Designing a Nanobody Against a VOC Family Protein

A tryptophan in a loop, beside strands rich in hydrophobic side chains, is the most distinctive residue of this site on a VOC family protein from a Candidatus Bathyarchaeota archaeon. All structures and binding outcomes here are computed predictions rather than measurements.

Target sequence: MANLRLEGALTFFYYNDLEEASDFYREVMGFERVMDLDWVKIYRIKDGAHLGLVNAEKGSHKPSPIKPVRLQLMVEDAQSWLDHLKGKGLKIDRDELHVGEELKIKAFTVKDPEGYSVEICEFITPYGL

Starting nanobody: QVQLQESGGGSVQAGGSLRLSCVASGSDIRFFVMDWYRQAPGKQRELVAGITTSGRTNYGDFVKGRFTISRDNAKNTVYLQMDSLKPEDTAVYYCAARPAVSTGPDETYWGHGTQVTVSS

Predicted starting complex, target first:
Amino acid sequence: MANLRLEGALTFFYYNDLEEASDFYREVMGFERVMDLDWVKIYRIKDGAHLGLVNAEKGSHKPSPIKPVRLQLMVEDAQSWLDHLKGKGLKIDRDELHVGEELKIKAFTVKDPEGYSVEICEFITPYGL
Amino acid sequence: QVQLQESGGGSVQAGGSLRLSCVASGSDIRFFVMDWYRQAPGKQRELVAGITTSGRTNYGDFVKGRFTISRDNAKNTVYLQMDSLKPEDTAVYYCAARPAVSTGPDETYWGHGTQVTVSS
Repeated sequence: MANLRLEGALTFFYYNDLEEASDFYREVMGFERVMDLDWVKIYRIKDGAHLGLVNAEKGSHKPSPIKPVRLQLMVEDAQSWLDHLKGKGLKIDRDELHVGEELKIKAFTVKDPEGYSVEICEFITPYGL
Repeated sequence: QVQLQESGGGSVQAGGSLRLSCVASGSDIRFFVMDWYRQAPGKQRELVAGITTSGRTNYGDFVKGRFTISRDNAKNTVYLQMDSLKPEDTAVYYCAARPAVSTGPDETYWGHGTQVTVSS
């Protein structure tokens, strides 16, 4: 029998300016840095969920102008996150929560320093996740 | 940056035991494959033991069950228990860390080494 257990997930984003990206996730988003090498930094979002930031010159992939990915952070209180990030000086295109009727969510999106989309999302009622 | 500092080396008589420690700082070893290497004068550096992020171990053929590698992620430390030591085990022992990250260069980060001397 094959053992198909997963022990976690780590997603990599690739950057031209690794230190600027690191400052955003550490200082603005408040993530804990668990690996700090010259070419890669790994941040813990939650147990079993991590984000890796990679220097594009050393990494296996190059960033593109359009980032067809989104990091969704599921939170208990999206309004508190919005207020927090505005207090940190982030420019947020829509200065209010989006309320999705079909998914029963409150959400907003920010861009990180190199254009990766980060969505803060509160599920108002359980929806099969 | 990951820095590795070995300790626990020294002189022992053949048949004795030593426990080497390698303390890491700057990064969490949970994200590294950790190895012990050794190098005797005039010889090439050779793998002694390795331990993966999930705890799977491998050993050089010369170990023959005498050494045990382990990791304590909470203390950011890797150990090498060395039993039944032989004069042939005399060498500088190095801790090494390899990022368990395949999206970039294969890099190995080395400690400074600790001397083990086994007398007849």

Numbering runs sequentially along each chain, not by an antibody scheme. At the start, the binder's CDR1 loop lies along target V34 to L37, while CDR3 reaches the target's tryptophan, W39. Each step edits the running best, initially the starting nanobody.

Step 1. Does R30->I in CDR1 leave the target bound more firmly? Prediction: Yes, more firmly. The arginine only grazes target V34, and the isoleucine makes no lasting contact, so local contacts do not explain the gain. Elsewhere, binder F31 trades target M35 for L10 and binder T103 gains target V54, while binder V2 and S27 lose some packing. The edit is carried forward.

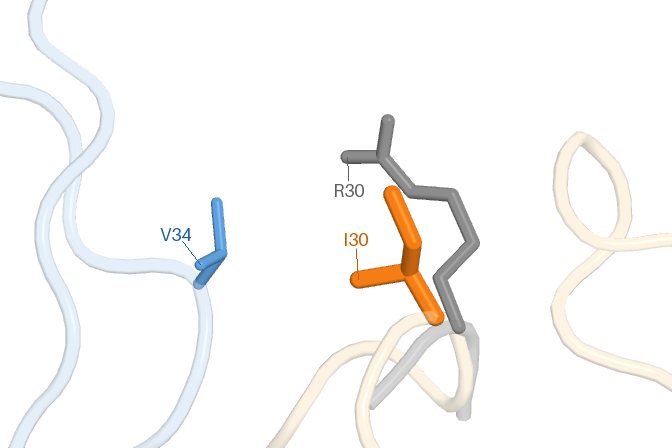
R30->I beside target V34, with the old side chain gray, the new one orange and target residues blue. Each close-up shows one of several predicted models, with close polar atoms joined by dashes; the text follows the consensus of the predictions, so the two can differ.

Step 2. Does G104->A in CDR3 help or harm binding? Prediction: It harms binding greatly. The glycine brushes target W39 and K58, whereas the alanine variant cannot be placed on the target with confidence. The loop may need a backbone shape that glycine adopts most easily. G104 stays.

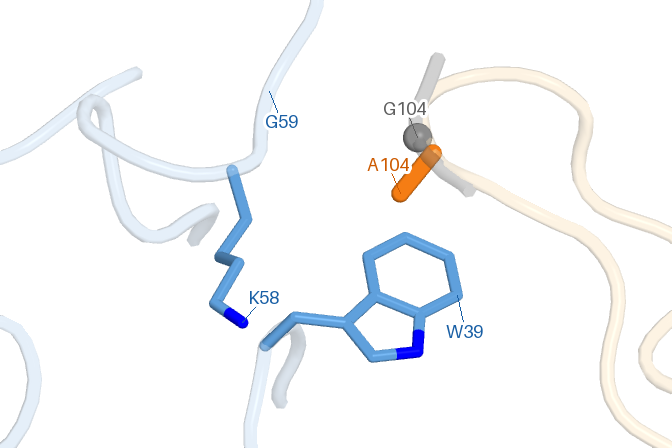
G104->A with target W39, K58 and G59.

Step 3. What effect does P99->R in CDR3 have on affinity? Prediction: Affinity decreases sharply. The proline rests against target L37, and with arginine no reliable bound arrangement emerges. A long, charged side chain is probably hard to accommodate beside this hydrophobic strand. The edit is dropped.

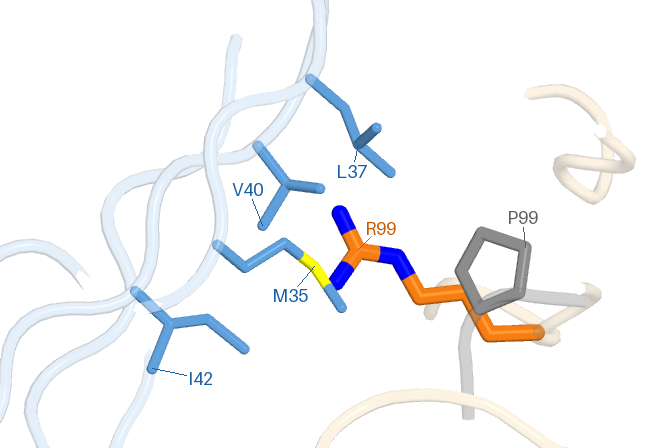
P99->R laid onto the earlier design's pose, with target M35, L37, V40 and I42.

Step 4. Could T103->E in CDR3 cost the binder some of its grip? Prediction: No, the grip tightens. Like threonine, glutamate lies against target F12 and V54 and hydrogen-bonds to Y14 and S60. It adds packing against Y14 but gives up a backbone-to-backbone bond with S60. The longer side chain may fit a little better, though contacts also shift elsewhere and the cause is uncertain. The edit joins the running best.

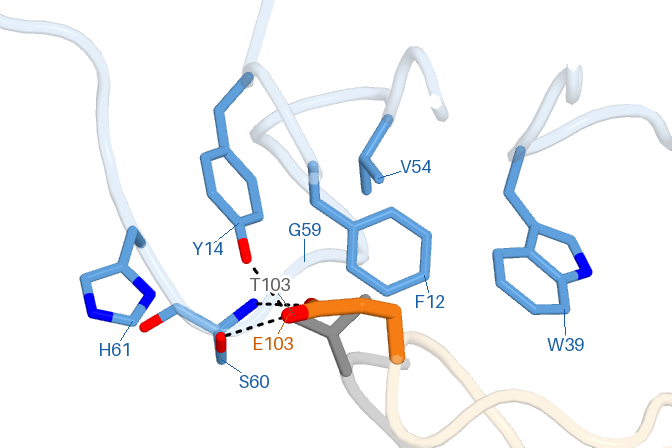
T103->E among target F12, Y14, V54 and S60.

Step 5. Relative to the running best, is the variant with D28->E, V101->F and S102->D a tighter or a looser binder? Prediction: Tighter. Binder E28 keeps the backbone bond and packing with target V34 and adds a salt bridge to R44, though it remains near the like-charged E32. Binder F101 retains target F12 and W39 and also reaches M35 and I42. Binder S102 skims target F12, while D102 has no stable partner. The salt bridge and larger ring are both plausible contributors, but neither is tested alone. All three edits are kept.

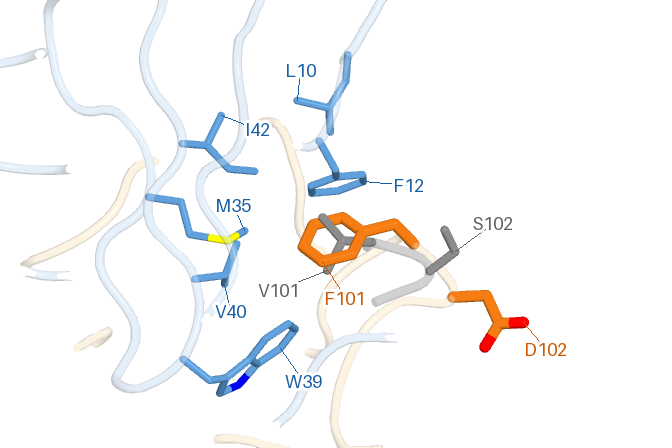
V101->F and S102->D with target F12, M35, W39 and I42.

Step 6. Does E103->V leave the target bound more firmly than the running best does? Prediction: No, about as firmly. Valine loses the side-chain hydrogen bonds to target Y14 and S60 and the packing with Y14, V54 and G59. It keeps F12 and W39 and bonds backbone to backbone with S60, while binder F101 and P105 gain packing. The negative charge therefore seems dispensable in this design. E103 stays.

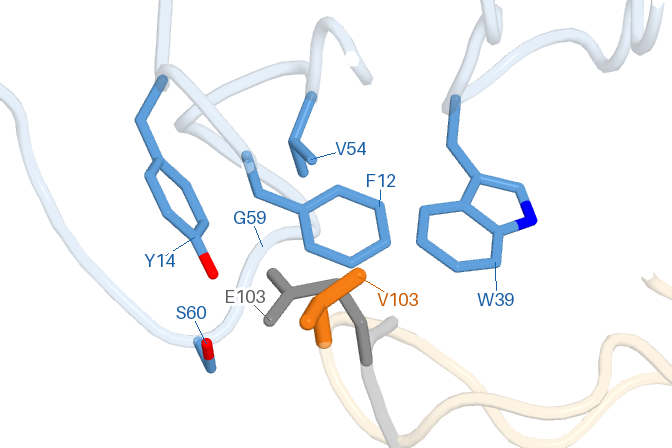
E103->V with target F12, Y14, W39 and S60.

Step 7. Do E28->M, F32->Y and P105->W together help or harm binding? Prediction: They harm it greatly. Binder M28 still holds target V34 but loses the salt bridge to R44. Binder Y32 keeps target M35 but loses L37, and binder W105 adds target K58 to the proline's contact with W39. Binder E103 also leaves target F12 and V54. Any of these changes could matter, and none of the edits is kept.

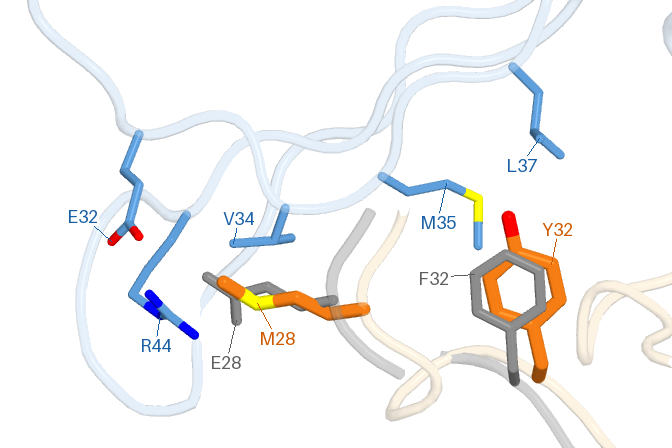
E28->M and F32->Y with target E32, V34, M35, L37 and R44.

Step 8. How does F31->N in CDR1 affect affinity? Prediction: Affinity decreases steeply. The phenylalanine nestles among target L10, V34, I42 and H50, of which asparagine retains only I42. A small polar amide is probably a poor substitute for a ring on this largely hydrophobic patch. F31 stays.

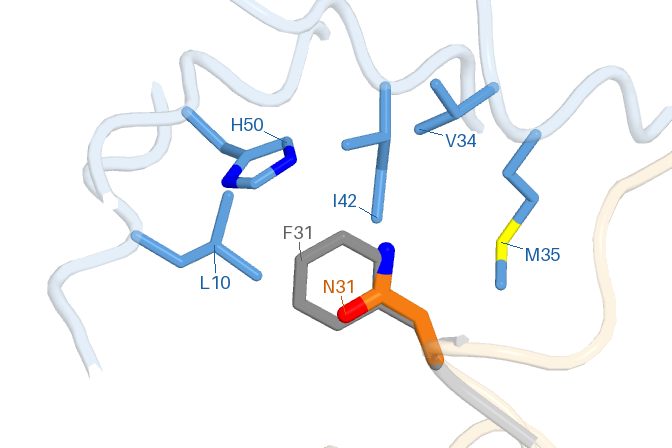
F31->N with target L10, V34, I42 and H50.

Step 9. Could G104->T cost the binder some of its grip? Prediction: Yes, the grip loosens. Where glycine makes only glancing contact, threonine hydrogen-bonds to the backbone of target K58 and G59. However, binder E103 loses its packing with target F12, V54 and G59, suggesting that the new bonds come at the price of a displaced loop. The edit is discarded.

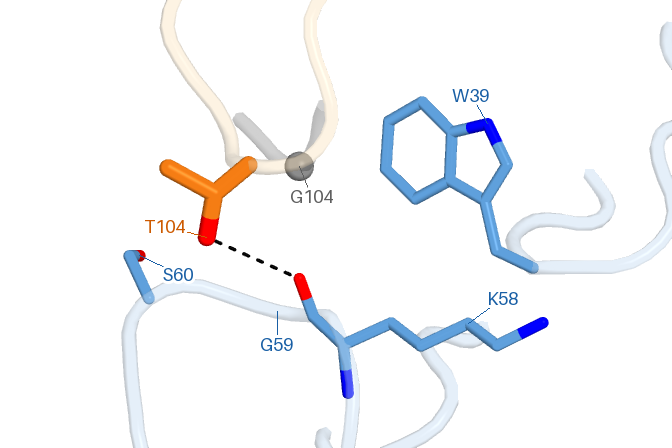
G104->T beside target W39, K58, G59 and S60.

Step 10. Is the F31->A variant a tighter or a looser binder than the running best? Prediction: Much looser. Alanine gives up the ring's contacts with target L10, V34, I42 and H50 and merely grazes M35. Since both alanine and asparagine fare badly, this patch seems to need bulk as well as nonpolar character. The running best is unchanged.

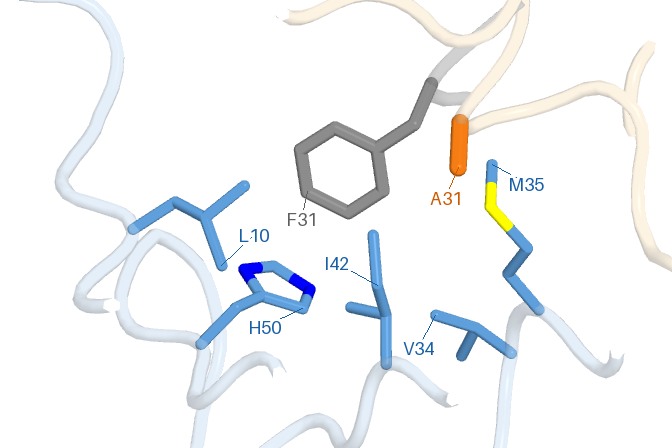
F31->A with target L10, V34, M35, I42 and H50.

Step 11. Does S27->D in CDR1 leave the target bound more firmly? Prediction: No, less firmly. Both residues touch target M35 and hydrogen-bond to the backbone of D36, so their own contacts do not explain the decline. Repulsion from the acidic D36 is possible, and binder E103 also loses target V54 and G59. S27 stays.

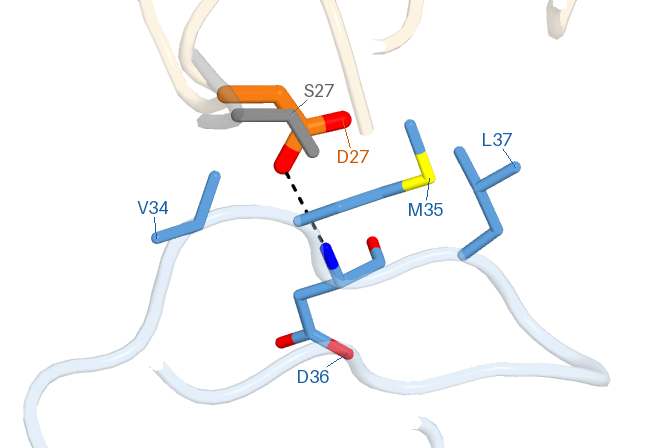
S27->D along target V34, M35, D36 and L37.

Step 12. Does I30->P help or harm binding? Prediction: It harms binding. Isoleucine only brushes target V34 and R44, and proline finds no consistent partner, so little contact is lost. Proline's rigid backbone may instead strain CDR1 next to binder F31. I30 stays.

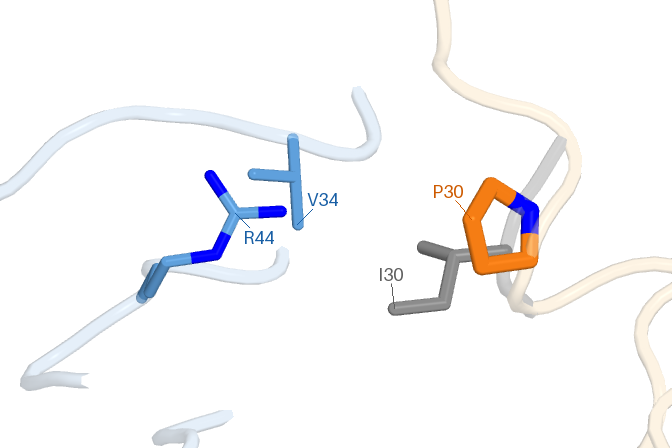
I30->P with target V34 and R44.

Step 13. What does G104->W do to affinity? Prediction: Affinity decreases greatly. Unlike glycine, tryptophan presses against target F12, W39 and V40, but binder F101 loses target W39 and binder E103 loses target F12 and V54. The ring appears to compete with its neighbours. Because even alanine does badly here, glycine's backbone freedom probably matters as well as its size. The edit is dropped.

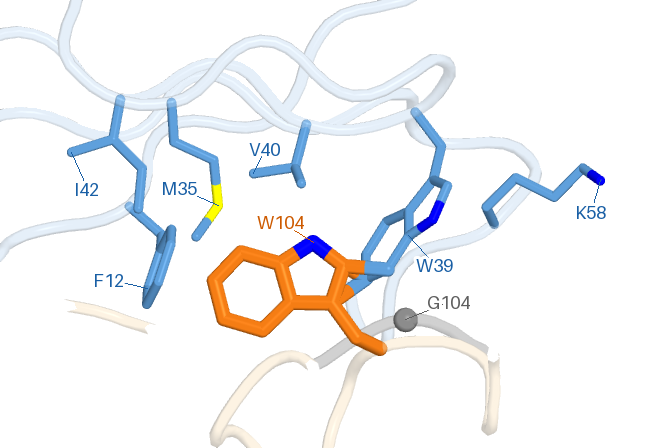
G104->W with target F12, W39, V40 and K58.

Step 14. Could S27->G, F32->Y and Y109->F together cost the binder some of its grip? Prediction: Yes, the grip loosens a great deal. Binder G27 loses the serine's packing with target M35 and its bond to the D36 backbone. Binder Y32 again loses target L37, which binder F109 contacts just as the tyrosine does. The CDR1 edits look the likelier causes, but neither is isolated. All three are discarded.

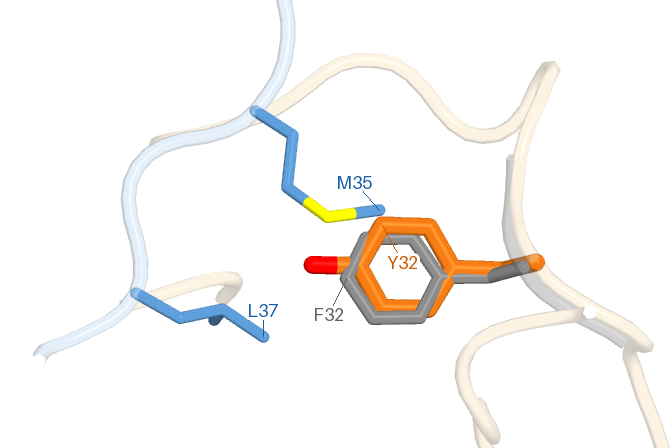
F32->Y with target M35 and L37.

Step 15. Relative to the running best, is the P99->L variant a tighter or a looser binder? Prediction: Neither; affinity is about the same. Proline now only skims target L37 and W39, whereas leucine settles against M35 and W39. Meanwhile binder F32 loses target L37 and binder F101 loses target W39, so gains and losses may cancel. P99 stays.

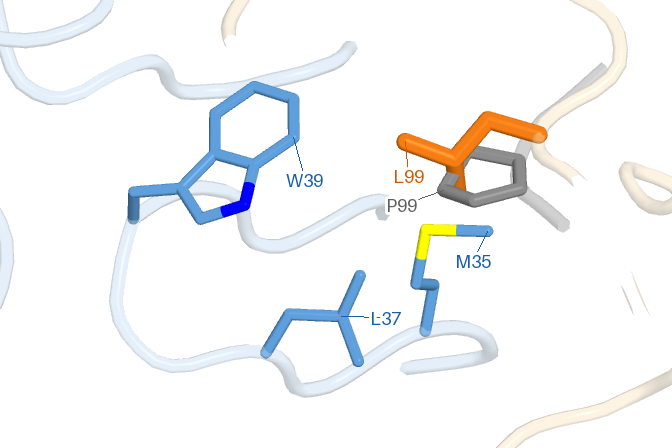
P99->L with target M35, L37 and W39.

The overall best is the design from step 5, carrying D28->E, R30->I, V101->F, S102->D and T103->E. It is predicted to bind far better than the starting nanobody, with moderate confidence in the modelled interface.

Final sequence: QVQLQESGGGSVQAGGSLRLSCVASGSEIIFFVMDWYRQAPGKQRELVAGITTSGRTNYGDFVKGRFTISRDNAKNTVYLQMDSLKPEDTAVYYCAARPAFDEGPDETYWGHGTQVTVSS

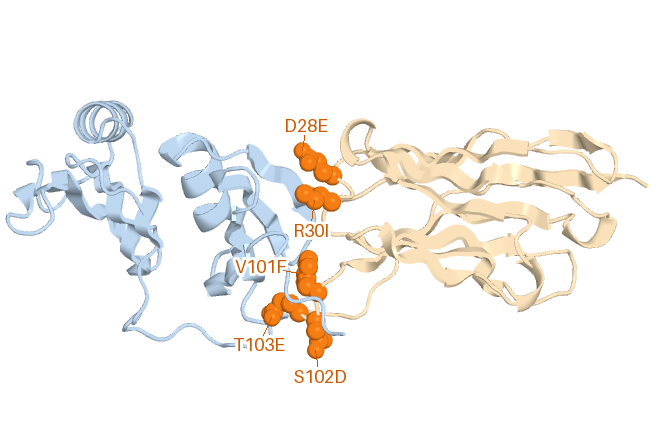
The whole final complex, with the target pale blue, the binder pale orange and side chains that differ from the start as orange spheres.

The predictions favor a binder that covers this target's hydrophobic strands and W39 with aromatic rings. Binder F31 meets target L10, V34, I42 and H50, binder F32 meets target M35 and L37, and binder F101 spans target F12, M35, W39 and I42. Of these, only F31 is supported by single edits. Binder P105 and Y109 add packing against target W39 and L37, respectively.

Around that core, the favored design has serine at binder position 27, bonded to the target D36 backbone, and glutamate at 28, within reach of target R44. Binder position 103 accepts glutamate or valine against target F12 and W39, and position 99 accepts proline or leucine. Isoleucine at 30 and glycine at 104 are favored despite making little contact.

The predictions argue against shrinking binder F31, replacing G104, or placing aspartate at 27, proline at 30 or arginine at 99. Tyrosine at 32 is suspect, though it appears only alongside other edits. They also give no advantage to new contacts that come at the expense of the packing of binder F101 and E103.